User: A tryptophan lies on a strand of this fungal protein, a putative gamma-glutamylcyclotransferase, with other aromatic residues around it. I have a 79-residue minibinder to go with it.

Target: MSLPTRNPNEKAEPPSFTPHYMFFYGSLMDPDVLRTIANLPSPPTTKKGSIKGFTMKMWSVYPTLIPTTNSNNTEEVPTIPGVLWKVETEEQFQRLAAYETSAYTSCACAVVLEETGETVTDCRTFCWAGDVESSELRDGRFDLEWYQRHFKPAIFKRNSEVEEYIYEF

Starting binder: MKRFTKASEYTREDAQQVFKYAFQAAFEIFEQGGDAAKAFRILGQIERLIADFLDGNPSPDFAKELNELLDRLEELLSA

Predicted complex (target, then binder):
């Protein structure tokens, strides 16, 4: 049995979206934020894990990742904690990418799952798309509990209780 | 969005309502196919100002900076 041979002069179509795992290390680690951004019917279940090979920087109140220059000392390379979630549809991905804006791009990563120690390869994460030496980037760490305390209540009051505060004025 | 001229005129609730408004505006710009990158960048700057305000350390020009960012965001919303 033989398959049709591709004509060598034909260009492959641009890759279409395929479902894939993404690693989130900022506000999207909160399942209610992820639900809102990806427009899901309920808060998703994610898996805790970590990645290496990146250095975290802060862009305003949001974290971003810069690929780390190779070092011969792995104890100096931070382990970035986060969550792993499978992006099933192109719409979900487009909404996530828009939320991250053109300041981020997609980088390959391998996620070590916290629960099992398994390494999941072929994952993607959002990483810094701009100049790695940009003055907009500052040293710091993302503090999810601080974010949840200050911004999450305002977001979810707005999303779940579009009450009188906005529409009564 | 209501505008004030001094940080002392903002309550904690006012600051949270400004963030709520800005977040909705940025997502509306995104949903309409507008300049989402700029909108979310402006939103991030607004969030930083509000975070500092809520922590008791408002920027010296908090109200002016916030009004300018809201003006830019509303320009995108209307575009």
């Amino acid at each position: 049995m033989s398959l049709p041979t591709r004509n060598p002069n034909e260009k492959a179509e641009p890759p279409s979206f395929t479902p894939h795992y993404m690693f989130f290390y900022g506000s999207l680690m909160d399942p209610d934020v992820l639900r809102t951004i990806a427009n899901l019917p309920s808060p998703p279940t994610t898996k805790k894990g970590s990645i290496k090979g990146f250095t975290m920087k802060m862009w305003s109140v949001y974290p971003t990742l810069i690929p780390t220059t190779n070092s011969n000392n792995t104890e100096e390379v931070p382990t970035i904690p986060g969550v792993l979630w499978k992006v099933e549809t192109e719409e979900q991905f487009q909404r996530l990418a828009a939320y991250e804006t053109s300041a981020y791009t997609s980088c390959a990563c391998a996620v070590v799952l916290e629960e099992t120690g398994e390494t999941v390869t072929d994952c993607r994460t959002f990483c810094w798309a701009g100049d790695v030496e940009s003055s907009e980037l500052r040293d710091g760490r993302f503090d999810l509990e601080w974010y949840q305390r200050h911004f999450k209540p305002a977001i979810f009051k707005r999303n779940s209780e579009v009450e009188e505060y906005i529409y009564e004025f | 969005m209501k505008r004030f001229t001094k940080a002392s005129e903002y309550t904690r609730e006012d600051a949270q309502q400004v963030f709520k408004y800005a977040f909705q505006a940025a997502f509306e710009i995104f949903e309409q196919g507008g300049d989402a990158a700029k909108a979310f960048r402006i939103l991030g700057q607004i969030e930083r100002l509000i975070a500092d305000f809520l922590d008791g350390n408002p920027s010296p020009d908090f109200a002016k900076e916030l009004n300018e960012l809201l003006d830019r965001l509303e320009e995108l919303l209307s575009a």

Advisor: That is the target's W59. The structures and outcomes here all come from a structural model, so they are plausible predictions that no experiment has checked. The starting binder has no reliable placement on the target.

User: What do Q16N, Q24F and F27Y in the binder's first helix do, with D55R in its second?

Advisor: This mutant scores below the start, which remains the working design. Neither docks convincingly, so no contact explains the drop.

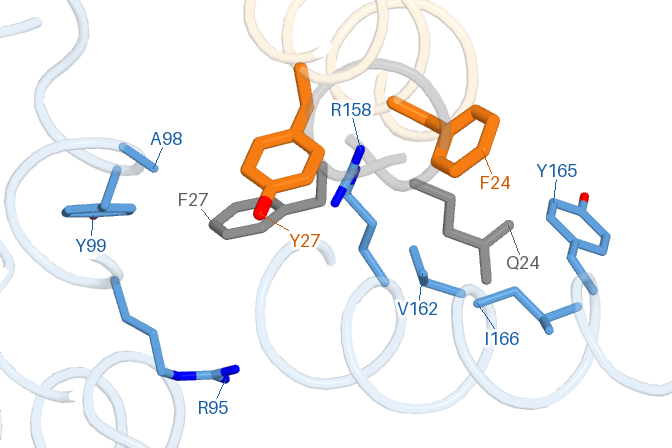
F27Y and Q24F near target R95, Y99 and I166, with old side chains gray, new ones orange and target residues blue. In every panel, a dashed line is a polar contact in that particular model; the text goes by what most predictions agree on, which may be fewer bonds.

User: What about K20G with A37L?

Advisor: Computed binding hardly moves. One helix loses a charge and the other gains a hydrophobic side chain, but the placement stays uncertain and neither substitution is kept.

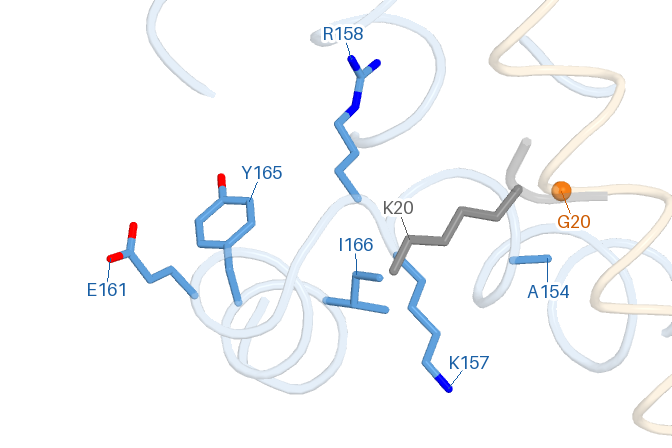
K20G near target A154, K157 and R158.

User: And R48K, in the second helix?

Advisor: It scores about level with the start and is set aside. The positive charge is conserved, and the binder still has no settled position.

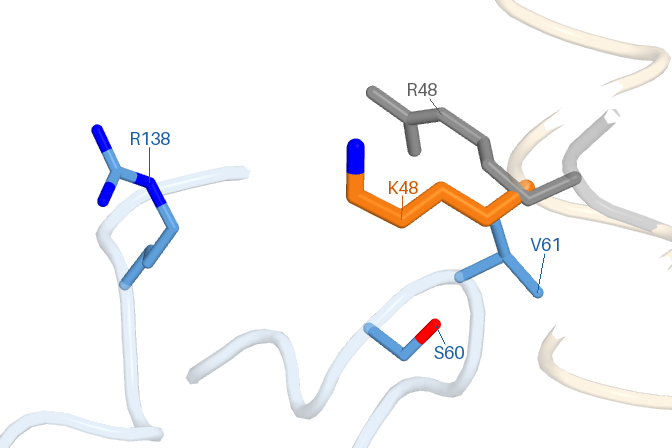
R48K near target S60, V61 and R138.

User: Suppose the mutant has K20W, A37G, E47F and R48F.

Advisor: It is less likely to bind, by the model. Aromatic rings replace three charges without producing a credible complex, so the start stays.

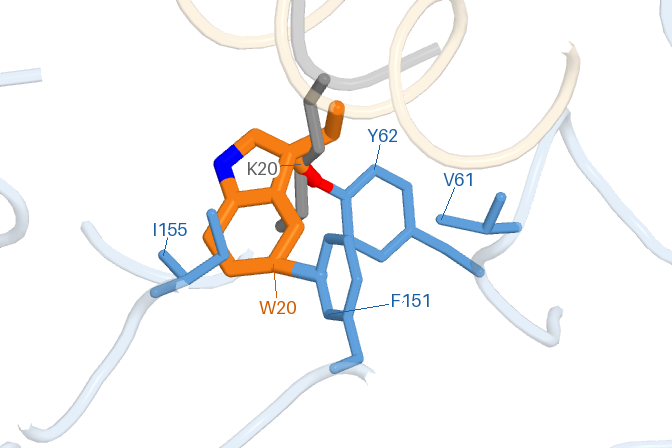
K20W near target Y62, F151 and I155, with the old binder laid onto the new pose.

User: What does F27L do alone?

Advisor: Computed binding goes up, and this becomes the working design. The binder now settles on the target, with L27 in the first helix grazing target T36 and I37. Such light contact explains little, though the smaller side chain may let the helix fit where the ring does not.

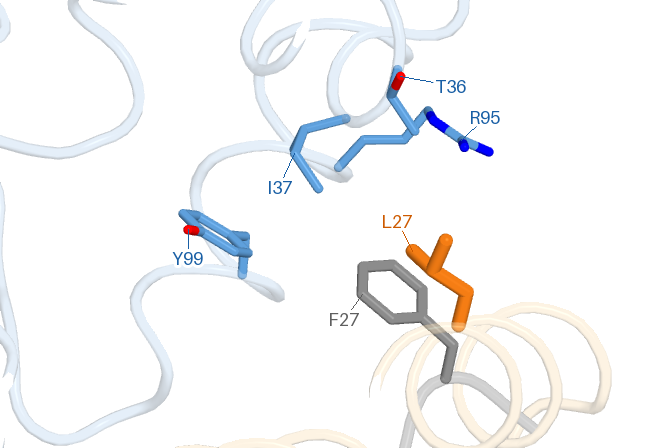
F27L near target T36, I37, R95 and Y99.

User: How about A51I?

Advisor: The mutant is predicted to bind far more weakly and is dropped. Binder A51, in the second helix, rests against target W146 and F151; with isoleucine, the docking becomes unreliable. A branched side chain probably crowds a spot that suits a methyl group.

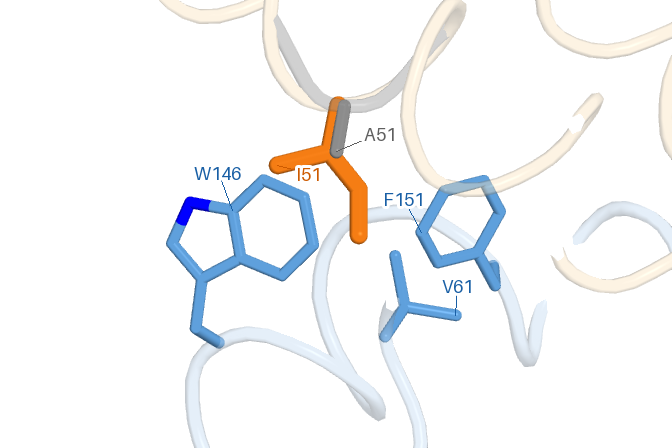
A51I near target V61, W146 and F151, with the mutant laid onto the earlier pose.

User: And K20I with R41K?

Advisor: Predicted binding is about unchanged, so neither is adopted. I20 keeps the lysine's contact with target A154 but loses R158. K41 gives up the arginine's salt bridge to target E136 and only brushes T101. The binder shifts and sheds hydrophobic contacts, so the contacts don't account for the tie.

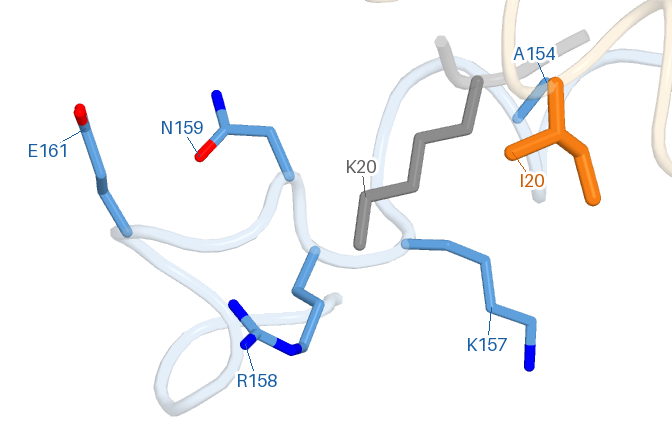
K20I near target A154, K157 and R158.

User: What happens with F19L, A37L, F40K and E47A?

Advisor: This mutant scores far above the working design and replaces it. Binder F40 lies against target A98, Y99 and T101, whereas K40 runs along W59, Y62, E100 and T101, hydrogen bonding to Y99's backbone and, through its own backbone, to Y62. Lysine plausibly suits this spot by offering both a greasy stem and a polar tip.

L37 nestles against target W59 and A103, where alanine only skims T101. L19 keeps target F151 but loses I155, and A47 retains V61 and F151 while removing a charge from that hydrophobic patch. The binder shifts, bringing its F23 and L27 onto target Y167 and leaving R95. No single substitution can take the credit.

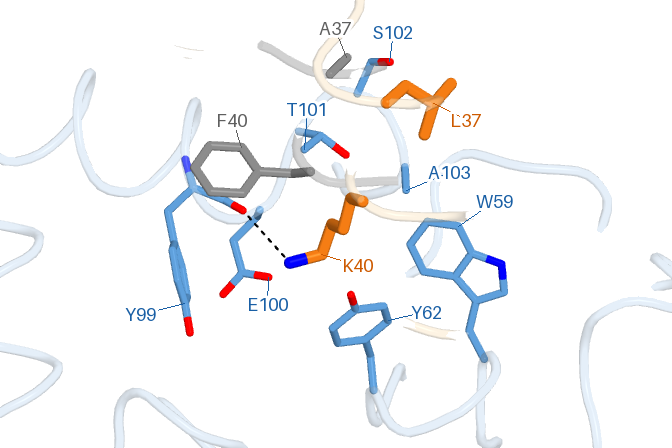
F40K and A37L near target W59, Y62, Y99 and A103.

User: What if that lysine becomes arginine, K40R?

Advisor: Computed binding goes down, so lysine stays. R40 keeps the same contacts and adds a salt bridge and a backbone hydrogen bond with target E100. The contacts don't explain the loss, although the broader tip may fit less comfortably.

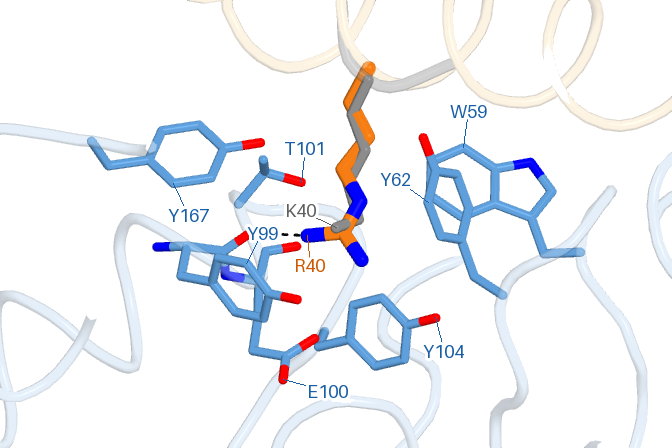
K40R near target W59, Y62, Y99 and E100.

User: What about F23M, E28Y, R41H and Q45Y?

Advisor: The mutant is much less likely to bind, by the model, and is discarded, having no dependable placement. In the working design, F23 meets target F151, I155 and Y167, and R41 lies on W59 while pairing with E136. E28 and Q45 make little or no contact, so losing the ring or the salt bridge is the likelier cause.

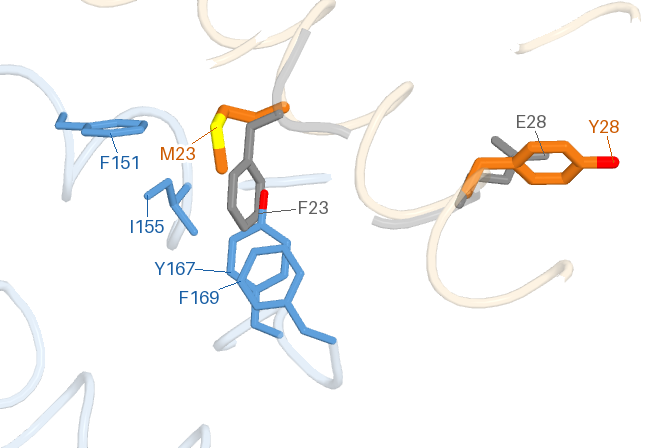
F23M and E28Y near target F151, I155, Y167 and F169.

User: And F4M with A47G?

Advisor: The pair is predicted to bind more tightly, and both are carried forward. Position 4, in a binder loop, has no lasting target contact either way. G47 touches target V61 and F151 more lightly than alanine, while binder A51 gains F151, L54 gains W146, and R12 hydrogen bonds to H150. Removing the methyl may let the second helix sit closer, though an effect of M4 can't be excluded.

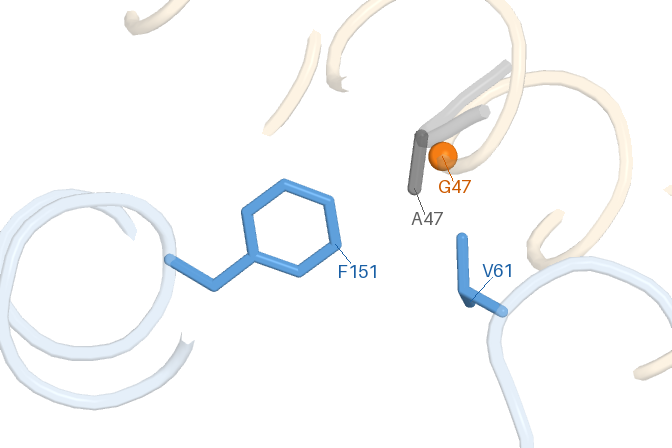
A47G near target V61 and F151.

User: How do F30N and L37Y fare?

Advisor: They score below the working design and are not kept. N30 trades the ring's contacts with target A98 and F169 for a hydrogen bond to A98's backbone. Y37 keeps W59 and A103, reaches W128 and hydrogen bonds to E136. However, the binder shifts and loses the contacts just gained at R12, A51 and L54, which may outweigh the new ones.

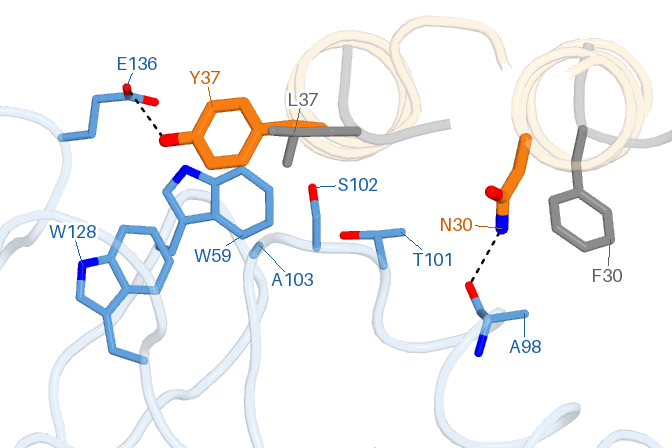
L37Y and F30N near target W59, A98, A103 and E136.

User: What about K20L, A36I, G44I and L54Y?

Advisor: Computed binding falls sharply and the working design stands. The mutant no longer docks reliably, even though it removes K20's charge from beside target K157. Binder G44 hydrogen bonds through its backbone to target Y62, so isoleucine there could force the helix away. Enlarging A36, by target T101, or L54, against W146 and H150, could also contribute.

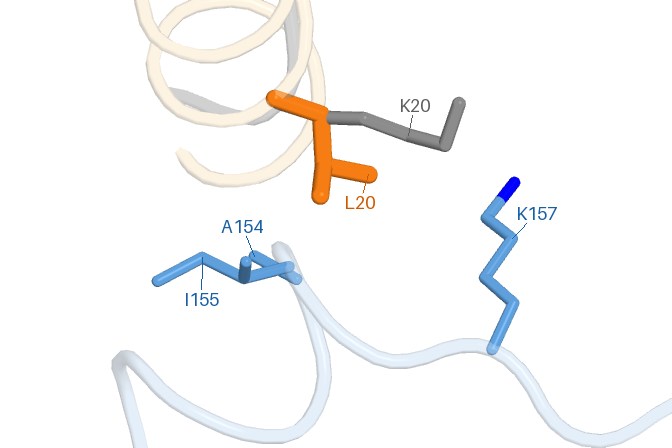
K20L near target A154, I155 and K157, with the mutant laid onto the earlier pose.

User: And Q24D with Q45R?

Advisor: Predicted binding stays much the same, and neither is retained. D24 loses a faint contact with target I166, while R45 swaps one with S60 for a salt bridge to E136. Binder Q16 gains target A154 and F30 loses F169, so small gains and losses may cancel.

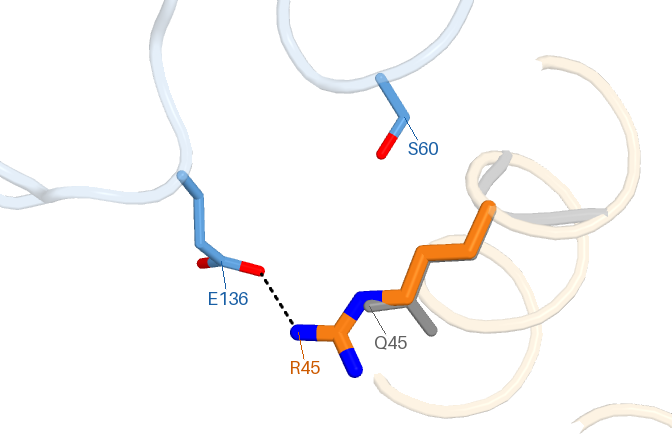
Q45R near target S60 and E136.

User: What if Q24D comes with A51I?

Advisor: That mutant is predicted to bind more weakly and is rejected. D24 again leaves target I166. I51 adds V61 to the alanine's contacts with W146 and F151, but binder L54 comes off W146. Since A51I also hurts alone, its bulk is the likelier cause, perhaps propping the helix up.

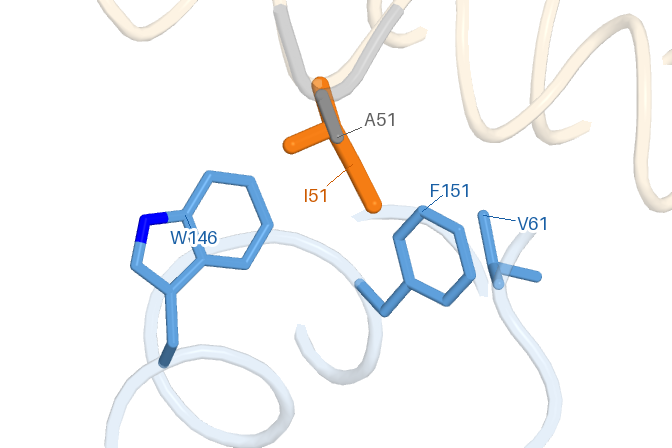
A51I near target V61, W146 and F151.

User: How about A26I and L43V?

Advisor: The mutant scores far below the working design, which stays. I26 newly grazes target Y62, and V43 touches it as lightly as leucine does. The binder shifts, gaining salt bridges to target R95 and E100 but losing R12's bond to H150, F23's contact with I155 and F30's with F169. These beta-branched residues may disturb how the binder's helices fit together.

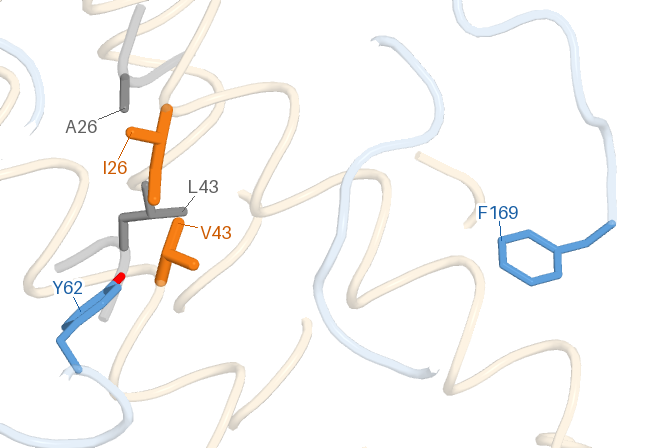
L43V and A26I near target Y62 and F169.

User: And Q17L, L37T, K40L and A51F?

Advisor: By the model, this mutant is far less likely to bind, and it has no trustworthy placement. Q17 has no steady target contact to lose, but T37 offers target W59 less hydrophobic surface, L40 lacks the amine to bond with Y99's backbone, and F51 puts a ring where alanine fits. Any of these could be responsible.

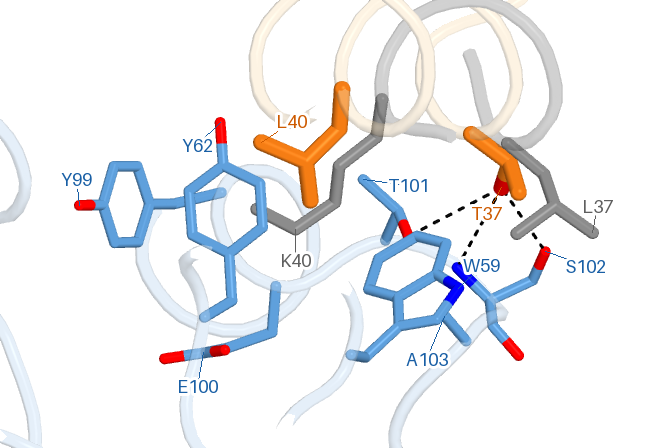
K40L and L37T near target W59, Y62, Y99 and A103.

User: Which design is best overall?

Advisor: The one carrying F4M, F19L, F27L, A37L, F40K and E47G. It is predicted to bind far more tightly than the start, with a confidently modelled interface.

Final binder: MKRMTKASEYTREDAQQVLKYAFQAALEIFEQGGDALKAKRILGQIGRLIADFLDGNPSPDFAKELNELLDRLEELLSA

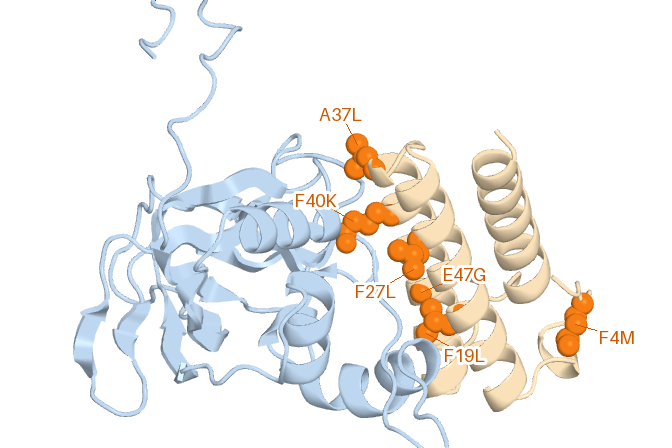
The final complex, with the target pale blue, the binder pale orange and side chains that differ from the start as orange spheres.

User: So what does this target want from a binder?

Advisor: The predictions favor two helices fitted closely to an aromatic surface. Around target W59, they favor binder L37 for hydrophobic contact, K40 reaching Y99's backbone, and R41 pairing with E136. Further along that helix they favor small residues: G44 by target Y62, G47 by V61, and A51 against W146 and F151. Binder L54 and D55 then meet W146, with D55 supplying a hydrogen bond.

On the first helix, they favor hydrophobic side chains: L19 on target F151 and A154, F23 on I155, L27 on Y167, and F30 on A98 and F169. Binder R12 adds a hydrogen bond to H150.

The clearest things to avoid are bulk at binder position 51, arginine at 40 and phenylalanine at 27. Larger residues at 44 and beta-branched ones at 26 and 43 are suspect too, though they appear only in combinations. Extra salt bridges bring no predicted gain in these mutants, so close fit appears to matter more than added charge pairs.